# Designing a minibinder for cytidylate kinase

The target is cytidylate kinase from Thermodesulfobacteriota.

Target sequence: MPENITITISRQMGSGGSHIGQKLASNLGFKYVDREIVRQVANHLKEEESLLMERDERVMSPWERILNAFSLCAPETGHVPPVRPLLDEDLFAVEAMIIRKIASHGSAVIVGRGAFHILEKHPGLIKVFLHASPEFRIRRVMDIFHITDYEKAKILTENSDKQRGKFIKSIARIEWMNTTNYHLSIDTGVVGFTDACEMILRRARSMLANP

Starting minibinder: MAKKKKKKKKSEDQRPFLLQLLNQLEFILSILKDILKEDLSSSDGDDDEDEEPKRLIQIVKELKKVAKKMKKELEAEGDDDDDDDDEDDFFDDD

Predicted starting complex, target first:
Amino acid sequence: MPENITITISRQMGSGGSHIGQKLASNLGFKYVDREIVRQVANHLKEEESLLMERDERVMSPWERILNAFSLCAPETGHVPPVRPLLDEDLFAVEAMIIRKIASHGSAVIVGRGAFHILEKHPGLIKVFLHASPEFRIRRVMDIFHITDYEKAKILTENSDKQRGKFIKSIARIEWMNTTNYHLSIDTGVVGFTDACEMILRRARSMLANP
Amino acid sequence: MAKKKKKKKKSEDQRPFLLQLLNQLEFILSILKDILKEDLSSSDGDDDEDEEPKRLIQIVKELKKVAKKMKKELEAEGDDDDDDDDEDDFFDDD
Repeated sequence: MPENITITISRQMGSGGSHIGQKLASNLGFKYVDREIVRQVANHLKEEESLLMERDERVMSPWERILNAFSLCAPETGHVPPVRPLLDEDLFAVEAMIIRKIASHGSAVIVGRGAFHILEKHPGLIKVFLHASPEFRIRRVMDIFHITDYEKAKILTENSDKQRGKFIKSIARIEWMNTTNYHLSIDTGVVGFTDACEMILRRARSMLANP
Repeated sequence: MAKKKKKKKKSEDQRPFLLQLLNQLEFILSILKDILKEDLSSSDGDDDEDEEPKRLIQIVKELKKVAKKMKKELEAEGDDDDDDDDEDDFFDDD
């Protein structure tokens, strides 16, 4: 029986995680999931449950709910998603449940902090960490989010990575950039996105070929 | 020939991203619906807890329907909206 293969991508902001993750999913025929969207869905439902308890008749239209979730998770539109503060244990439990169900449902590429830890006991896991020099990442953030102020992009990039490190430390008590946490650690600024994707594809295809 | 930075068309440049986002959303909502249904089937006589999961399941179903509808609209825009825009046929009366 072939097992599901799950590729988790942890990354420094601006190192190409979403791009590489989407290319991996497309090439392998896997589902692509950004963990931040999972978080926003879970958070939206938690807020809806609270609103329903207070105001039964003020349920937003389904369209407005989608737009609210969408507007918070649109990194390609020039909106920079805010880094949420520290761990909400109830929200994290729901996110982890969704992530585990995704991994058991079928093969997937999951981009986002903490997925490698949530799934560390799942069979068929490929844990990937993507990084690049600060200059490479800041310039890429400027391009993707249409930020013309270099210092603004630098602060955003550094704060995002700091919050990712704090999050991982709070749930797993490890340093998130330690290469021993992962099966593959790739400097995408040096090897390029195409070669980084091919390295990960080779590992995934090798696992698929070993029944 | 001078290469120049093209003005970004926010709505047009964002269509593939929006479709990707809606695909993810639809999939995640489907997963969440399955989780909620599993909770419901494991509780068999407790009436009070059944009400809350049923309401959440209905909200998830409505969100999936909206995401699917938006996805179809975006695919039609990129796919051949222009086939339905035979404006030459509509304006040949003059």

All structures and effects described here are predictions from a structural model, and none has been verified by measurement.

## L22V, I35W and A67W

With L22V, I35W and A67W together, predicted binding suffers. Binder positions 22 and 67 make no lasting contact before or after. In the binder's first helix, I35 rests against target M97, I98 and K101, whereas W35 misses I98. The binder also shifts, its L63 gaining target H44 and its V60 losing target L45. Tryptophan may be too bulky at 35, though the three mutations cannot be judged separately. The starting design remains the running best.

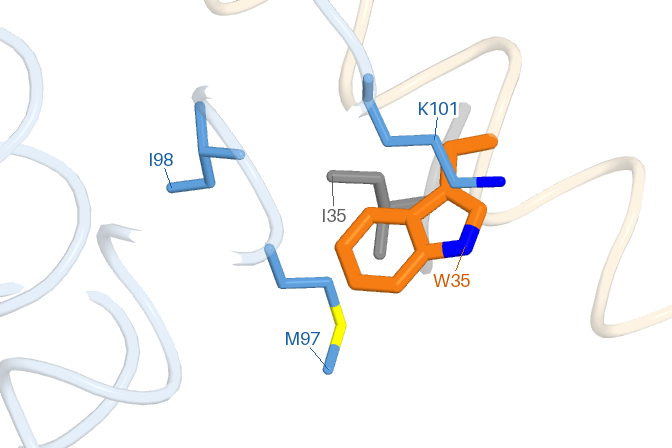
Binder I35W beside target M97, I98 and K101, with the old side chain gray, the new one orange and target residues blue. Here and below, any dashes link polar atoms that lie close in one sampled model; only those that persist from model to model count as bonds in the text.

## F17K, L21K and F27Y

F17K, L21K and F27Y leave the binder's predicted hold much looser, and the model cannot place the variant reliably. All three sit in the first helix. In the running best, F17 meets target F70, A74 and T77, L21 meets target I37 and F70, and F27 meets target K31, V33, I102 and H105. Adding charges and a hydroxyl to these largely nonpolar contacts is plausibly costly, but no single mutation can be blamed.

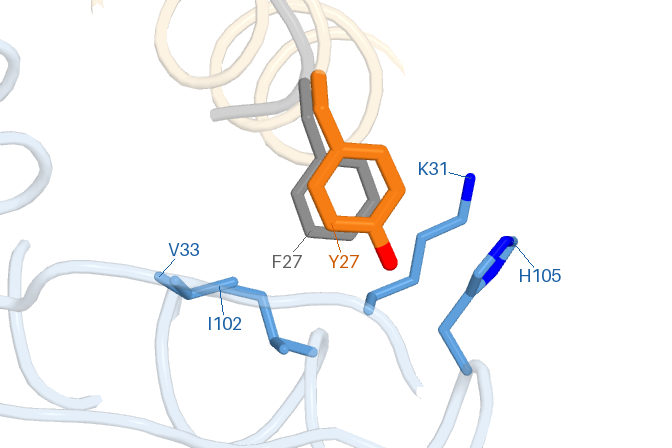
Binder F27Y with target K31, V33, I102 and H105.

## L29Y and L56M

L29Y with L56M seems, in the model, to enhance affinity. Binder L29, in the first helix, only grazes target V41, while the larger Y29 settles against it. In the second helix, L56 hardly reaches target L45, while the longer M56 lies against target E49. As the binder shifts, its L63 gains target H44 and its L25 loses target I66. Better reach at either position could explain the gain. Both mutations enter the running best.

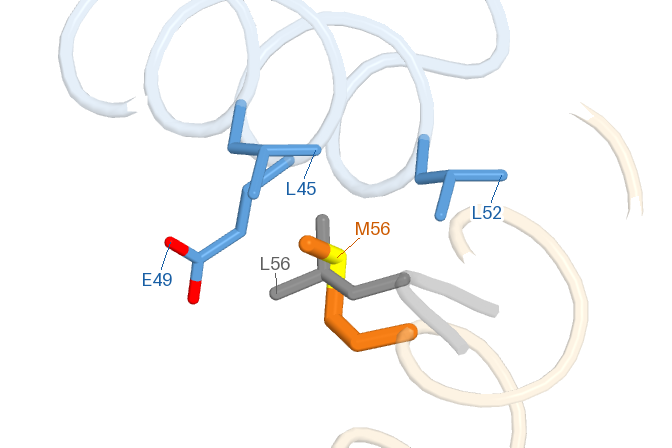
Binder L56M with target L45, E49 and L52.

## F27M and I35L

The F27M and I35L variant is predicted to bind far worse and is dropped. No dependable bound arrangement emerges. The mutations replace the binder's ring against target K31, V33, I102 and H105 and reshape its side chain against target M97, I98 and K101. Both replacements are hydrophobic, which suggests that shape matters at one or both sites.

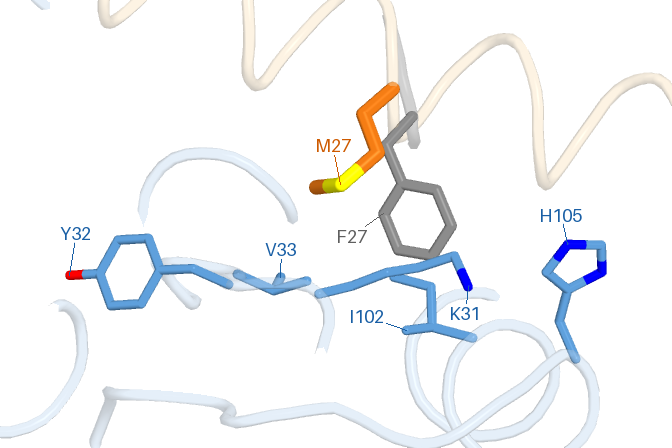
Binder F27M with target K31, Y32, V33, I102 and H105.

## Q24K

The Q24K variant, set against the running best, is predicted to be a much weaker binder, with no clear placement on the target. Binder Q24, in the first helix, lies against target Y32, V33 and I37 and hydrogen-bonds to the backbone of target D34. Lysine probably cannot reproduce the amide's bonding geometry, and it would bring a charge into a snug site. Q24 stays.

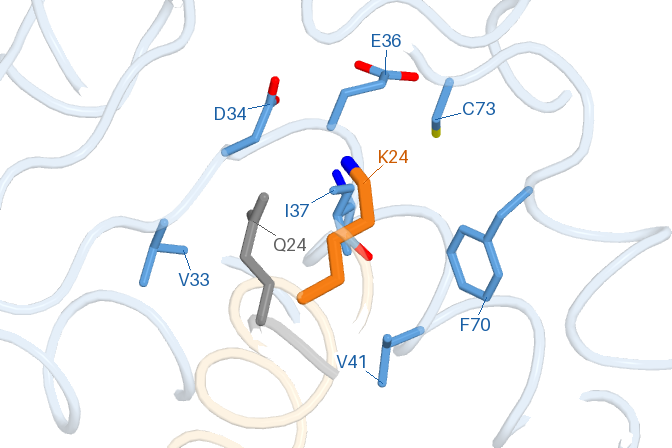
Binder Q24K, laid onto the earlier design's pose, near target V33, D34, E36 and I37.

## I28T

The thing to know about I28T is that it weakens the predicted interaction. Binder I28, in the first helix, covers target I37, V38 and V41, while the smaller, more polar threonine loses I37. Elsewhere, binder Y29 gains a hydrogen bond to target H44, and binder V60 loses target L45. The new bond apparently does not repay the lost hydrophobic packing, so I28 stays.

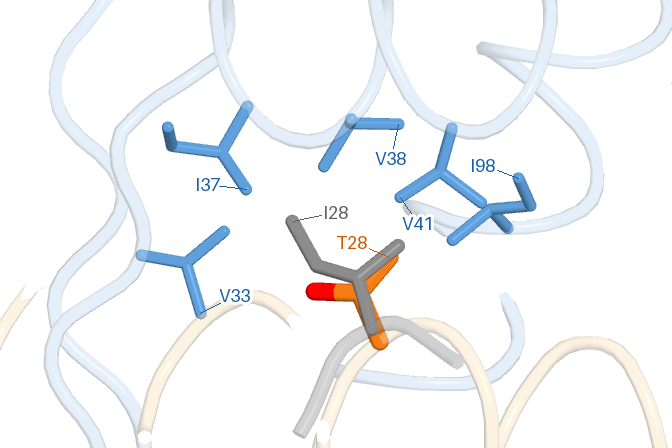
Binder I28T with target V33, I37, V38, V41 and I98.

## R55K

As for R55K, predicted binding is essentially unaffected. Arginine and lysine at this second-helix position both merely brush target L52. Swapping one long, positive side chain for another probably matters little at so marginal a contact. The running best keeps R55.

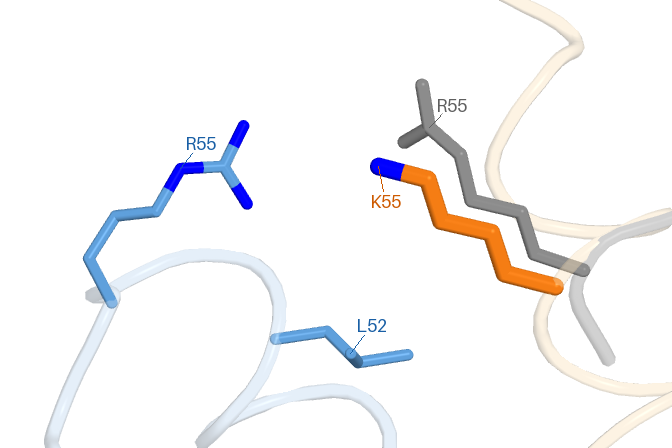
Binder R55K near the target's L52 and its own R55.

## F27Y, D34E and V60A

F27Y, D34E and V60A leave the modelled hold looser than that of the running best. Binder Y27 keeps all of phenylalanine's partners. Binder D34 scarcely reaches target K101 and H105, whereas the longer E34 rests on K101 and hydrogen-bonds to H105. In the second helix, V60A all but gives up the contact with target L45. That loss, or the hydroxyl on Y27, may outweigh the new bond. None of the three is kept.

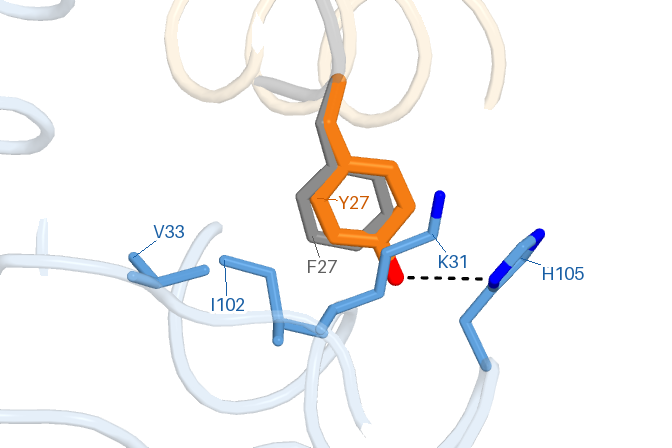
Binder F27Y with target K31, V33, I102 and H105.

## F17T

F17T seems to diminish predicted affinity sharply. In the running best, binder F17 leans on P75 of the target, while threonine finds no stable partner. The binder shifts, and its Q20 loses target Y32. The large ring probably anchors this end of the first helix, a reading consistent with the earlier variant containing F17K. F17 stays.

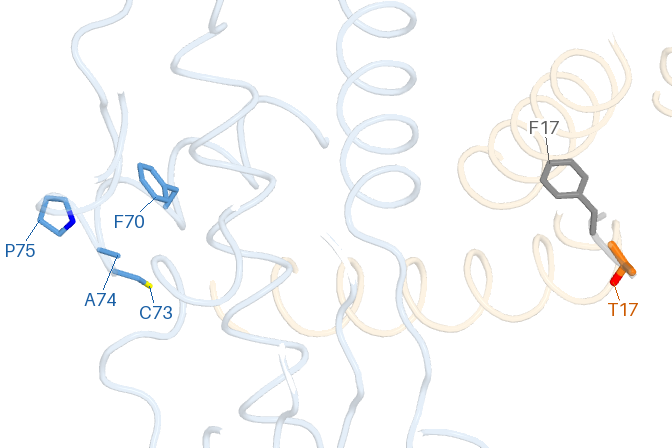
Binder F17T with target F70, C73, A74 and P75.

## L32V

The L32V variant is a keeper, predicted to bind the target better. Valine retains both of leucine's partners, target L45 and I98, and binder M56 gains target L52. The shorter side chain in the first helix may let the binder sit more comfortably while keeping the contact nonpolar. V32 joins the running best.

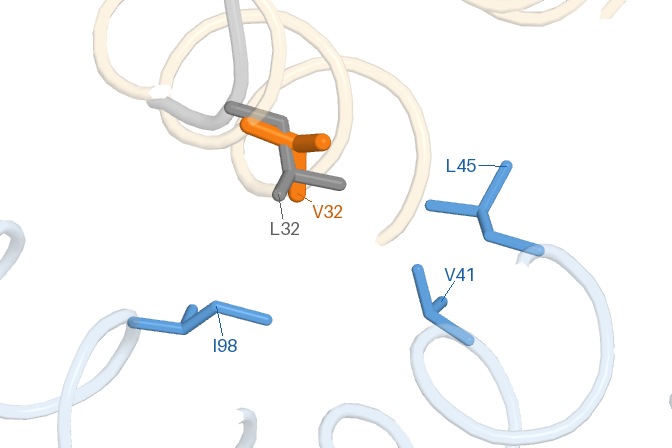
Binder L32V with target V41, L45 and I98.

## I28Y, V32T and V66L

The I28Y, V32T and V66L variant is computed to be a far weaker binder than the running best, and its position on the target is uncertain. Tyrosine may crowd target I37, V38 and V41, and threonine would put a hydroxyl beside target L45 and I98. Leucine enlarges a second-helix residue that meets target W63 and I66. Any of these could contribute, and all are discarded.

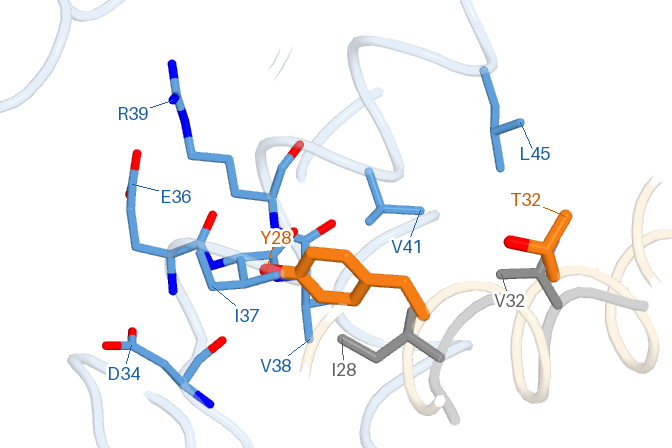
Binder I28Y and V32T, laid onto the earlier design's pose, near target I37, V38, V41 and L45.

## D39E, E52M and P53L

The thing to know about D39E, E52M and P53L is that together they strengthen the predicted interaction. Binder positions 39 and 53 stay clear of the target, and position 52 touches target M53 both before and after, so the contacts alone do not explain the gain. Methionine may suit that nonpolar partner better, and it removes a charge that lay near target E49 in the starting design. Replacing proline could also steady the second helix. All three enter the running best.

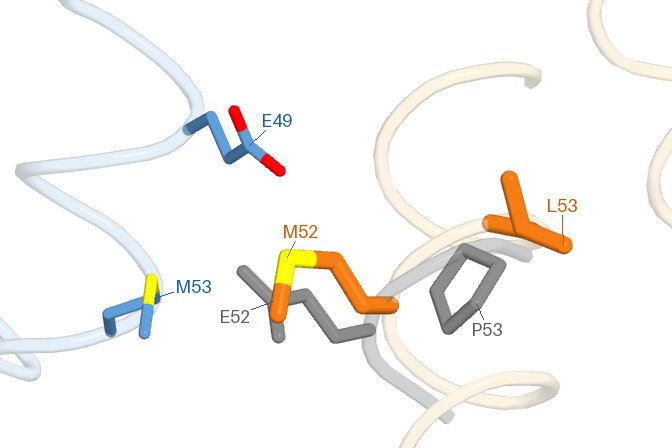
Binder E52M and P53L with target E49 and M53.

## M70G

On the matter of M70G, predicted binding is about the same. Binder M70, in the second helix, touches target W63, and glycine gives up that contact. It appears to contribute little, perhaps because binder V66 also covers W63. The running best keeps M70.

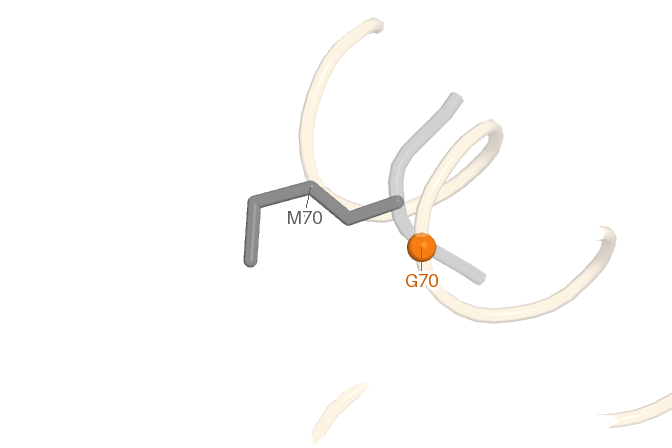
Binder M70G, with the old binder laid onto the new pose and no target residue close enough to draw.

## E49D

E49D leaves the predicted hold much as it was. Neither side chain at this position in the binder's second helix engages the target, and the charge is conserved, which probably explains the indifference. The mutation is not adopted.

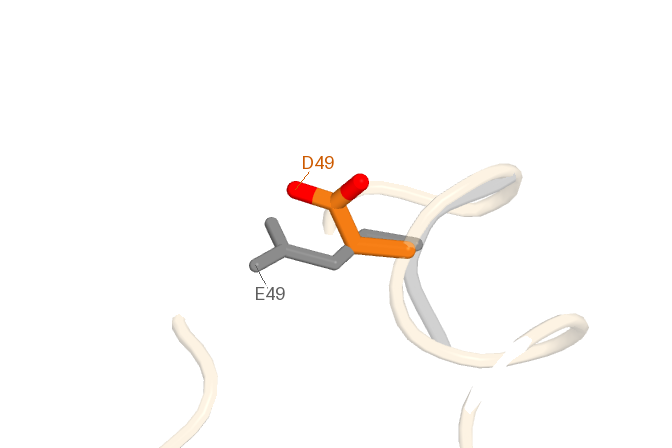
Binder E49D, with no target residue close enough to draw.

## L21E and D46G

L21E with D46G seems to leave predicted affinity intact. Binder L21 rests on target I37, which glutamate only skims, and binder loop position 46 makes no lasting contact either way. Position 21 thus appears to tolerate a charge, so L21K need not have caused the earlier large loss. The running best is unchanged.

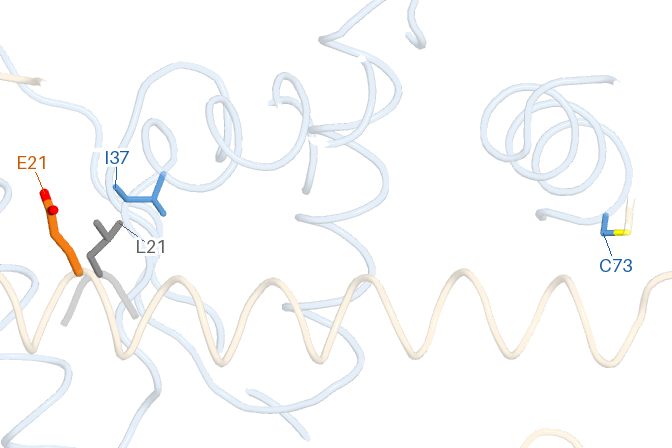
Binder L21E with target I37 and C73.

## F27D

The F27D variant is dropped, with far worse predicted binding. Of the ring's partners, target K31, V33, I102 and H105, aspartate retains only K31. The binder shifts, and its M70 picks up target I66. A short, charged side chain probably cannot cover this partly hydrophobic patch, even with a lysine nearby.

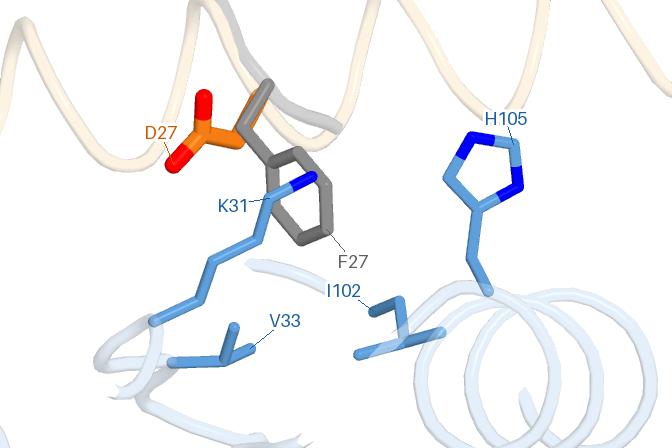
Binder F27D with target K31, V33, I102 and H105.

## The final design

The best design carries L29Y, L32V, D39E, E52M, P53L and L56M. It is predicted to bind far better than the starting design, and its interface is modelled with confidence.

Final sequence: MAKKKKKKKKSEDQRPFLLQLLNQLEFIYSIVKDILKEELSSSDGDDDEDEMLKRMIQIVKELKKVAKKMKKELEAEGDDDDDDDDEDDFFDDD

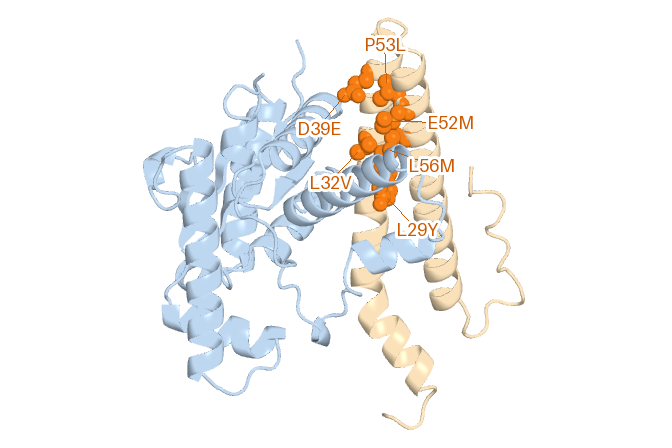
The final complex, with the target pale blue, the binder pale orange and side chains that differ from the start as orange spheres.

## What this target wants from a binder

The predictions favor a first helix with well-fitted hydrophobic side chains. Binder F27 covers target K31, V33, I102 and H105, and every variant replacing it fares worse, though only aspartate is tried alone. Binder I28 suits target I37, V38 and V41, and valine is preferred to leucine at 32, against target L45 and I98. Binder F17 supplies a ring for the target loop around C73 and H79. Y29 and I35 extend this face, although their individual contributions are not isolated.

Among polar contacts, the predictions favor keeping binder Q24 and its hydrogen bond to the backbone of target D34. Binder E38 also forms a salt bridge with target K101, but its value is untested.

In the second helix, the favored design places M52 against target M53 and M56 against target L45, E48, E49 and L52, each introduced alongside other mutations. Binder positions 21, 46, 49, 55 and 70 tolerate the replacements made in the near-neutral variants. The clearest things to avoid are small polar residues at 17 and 28, lysine at 24 and aspartate at 27.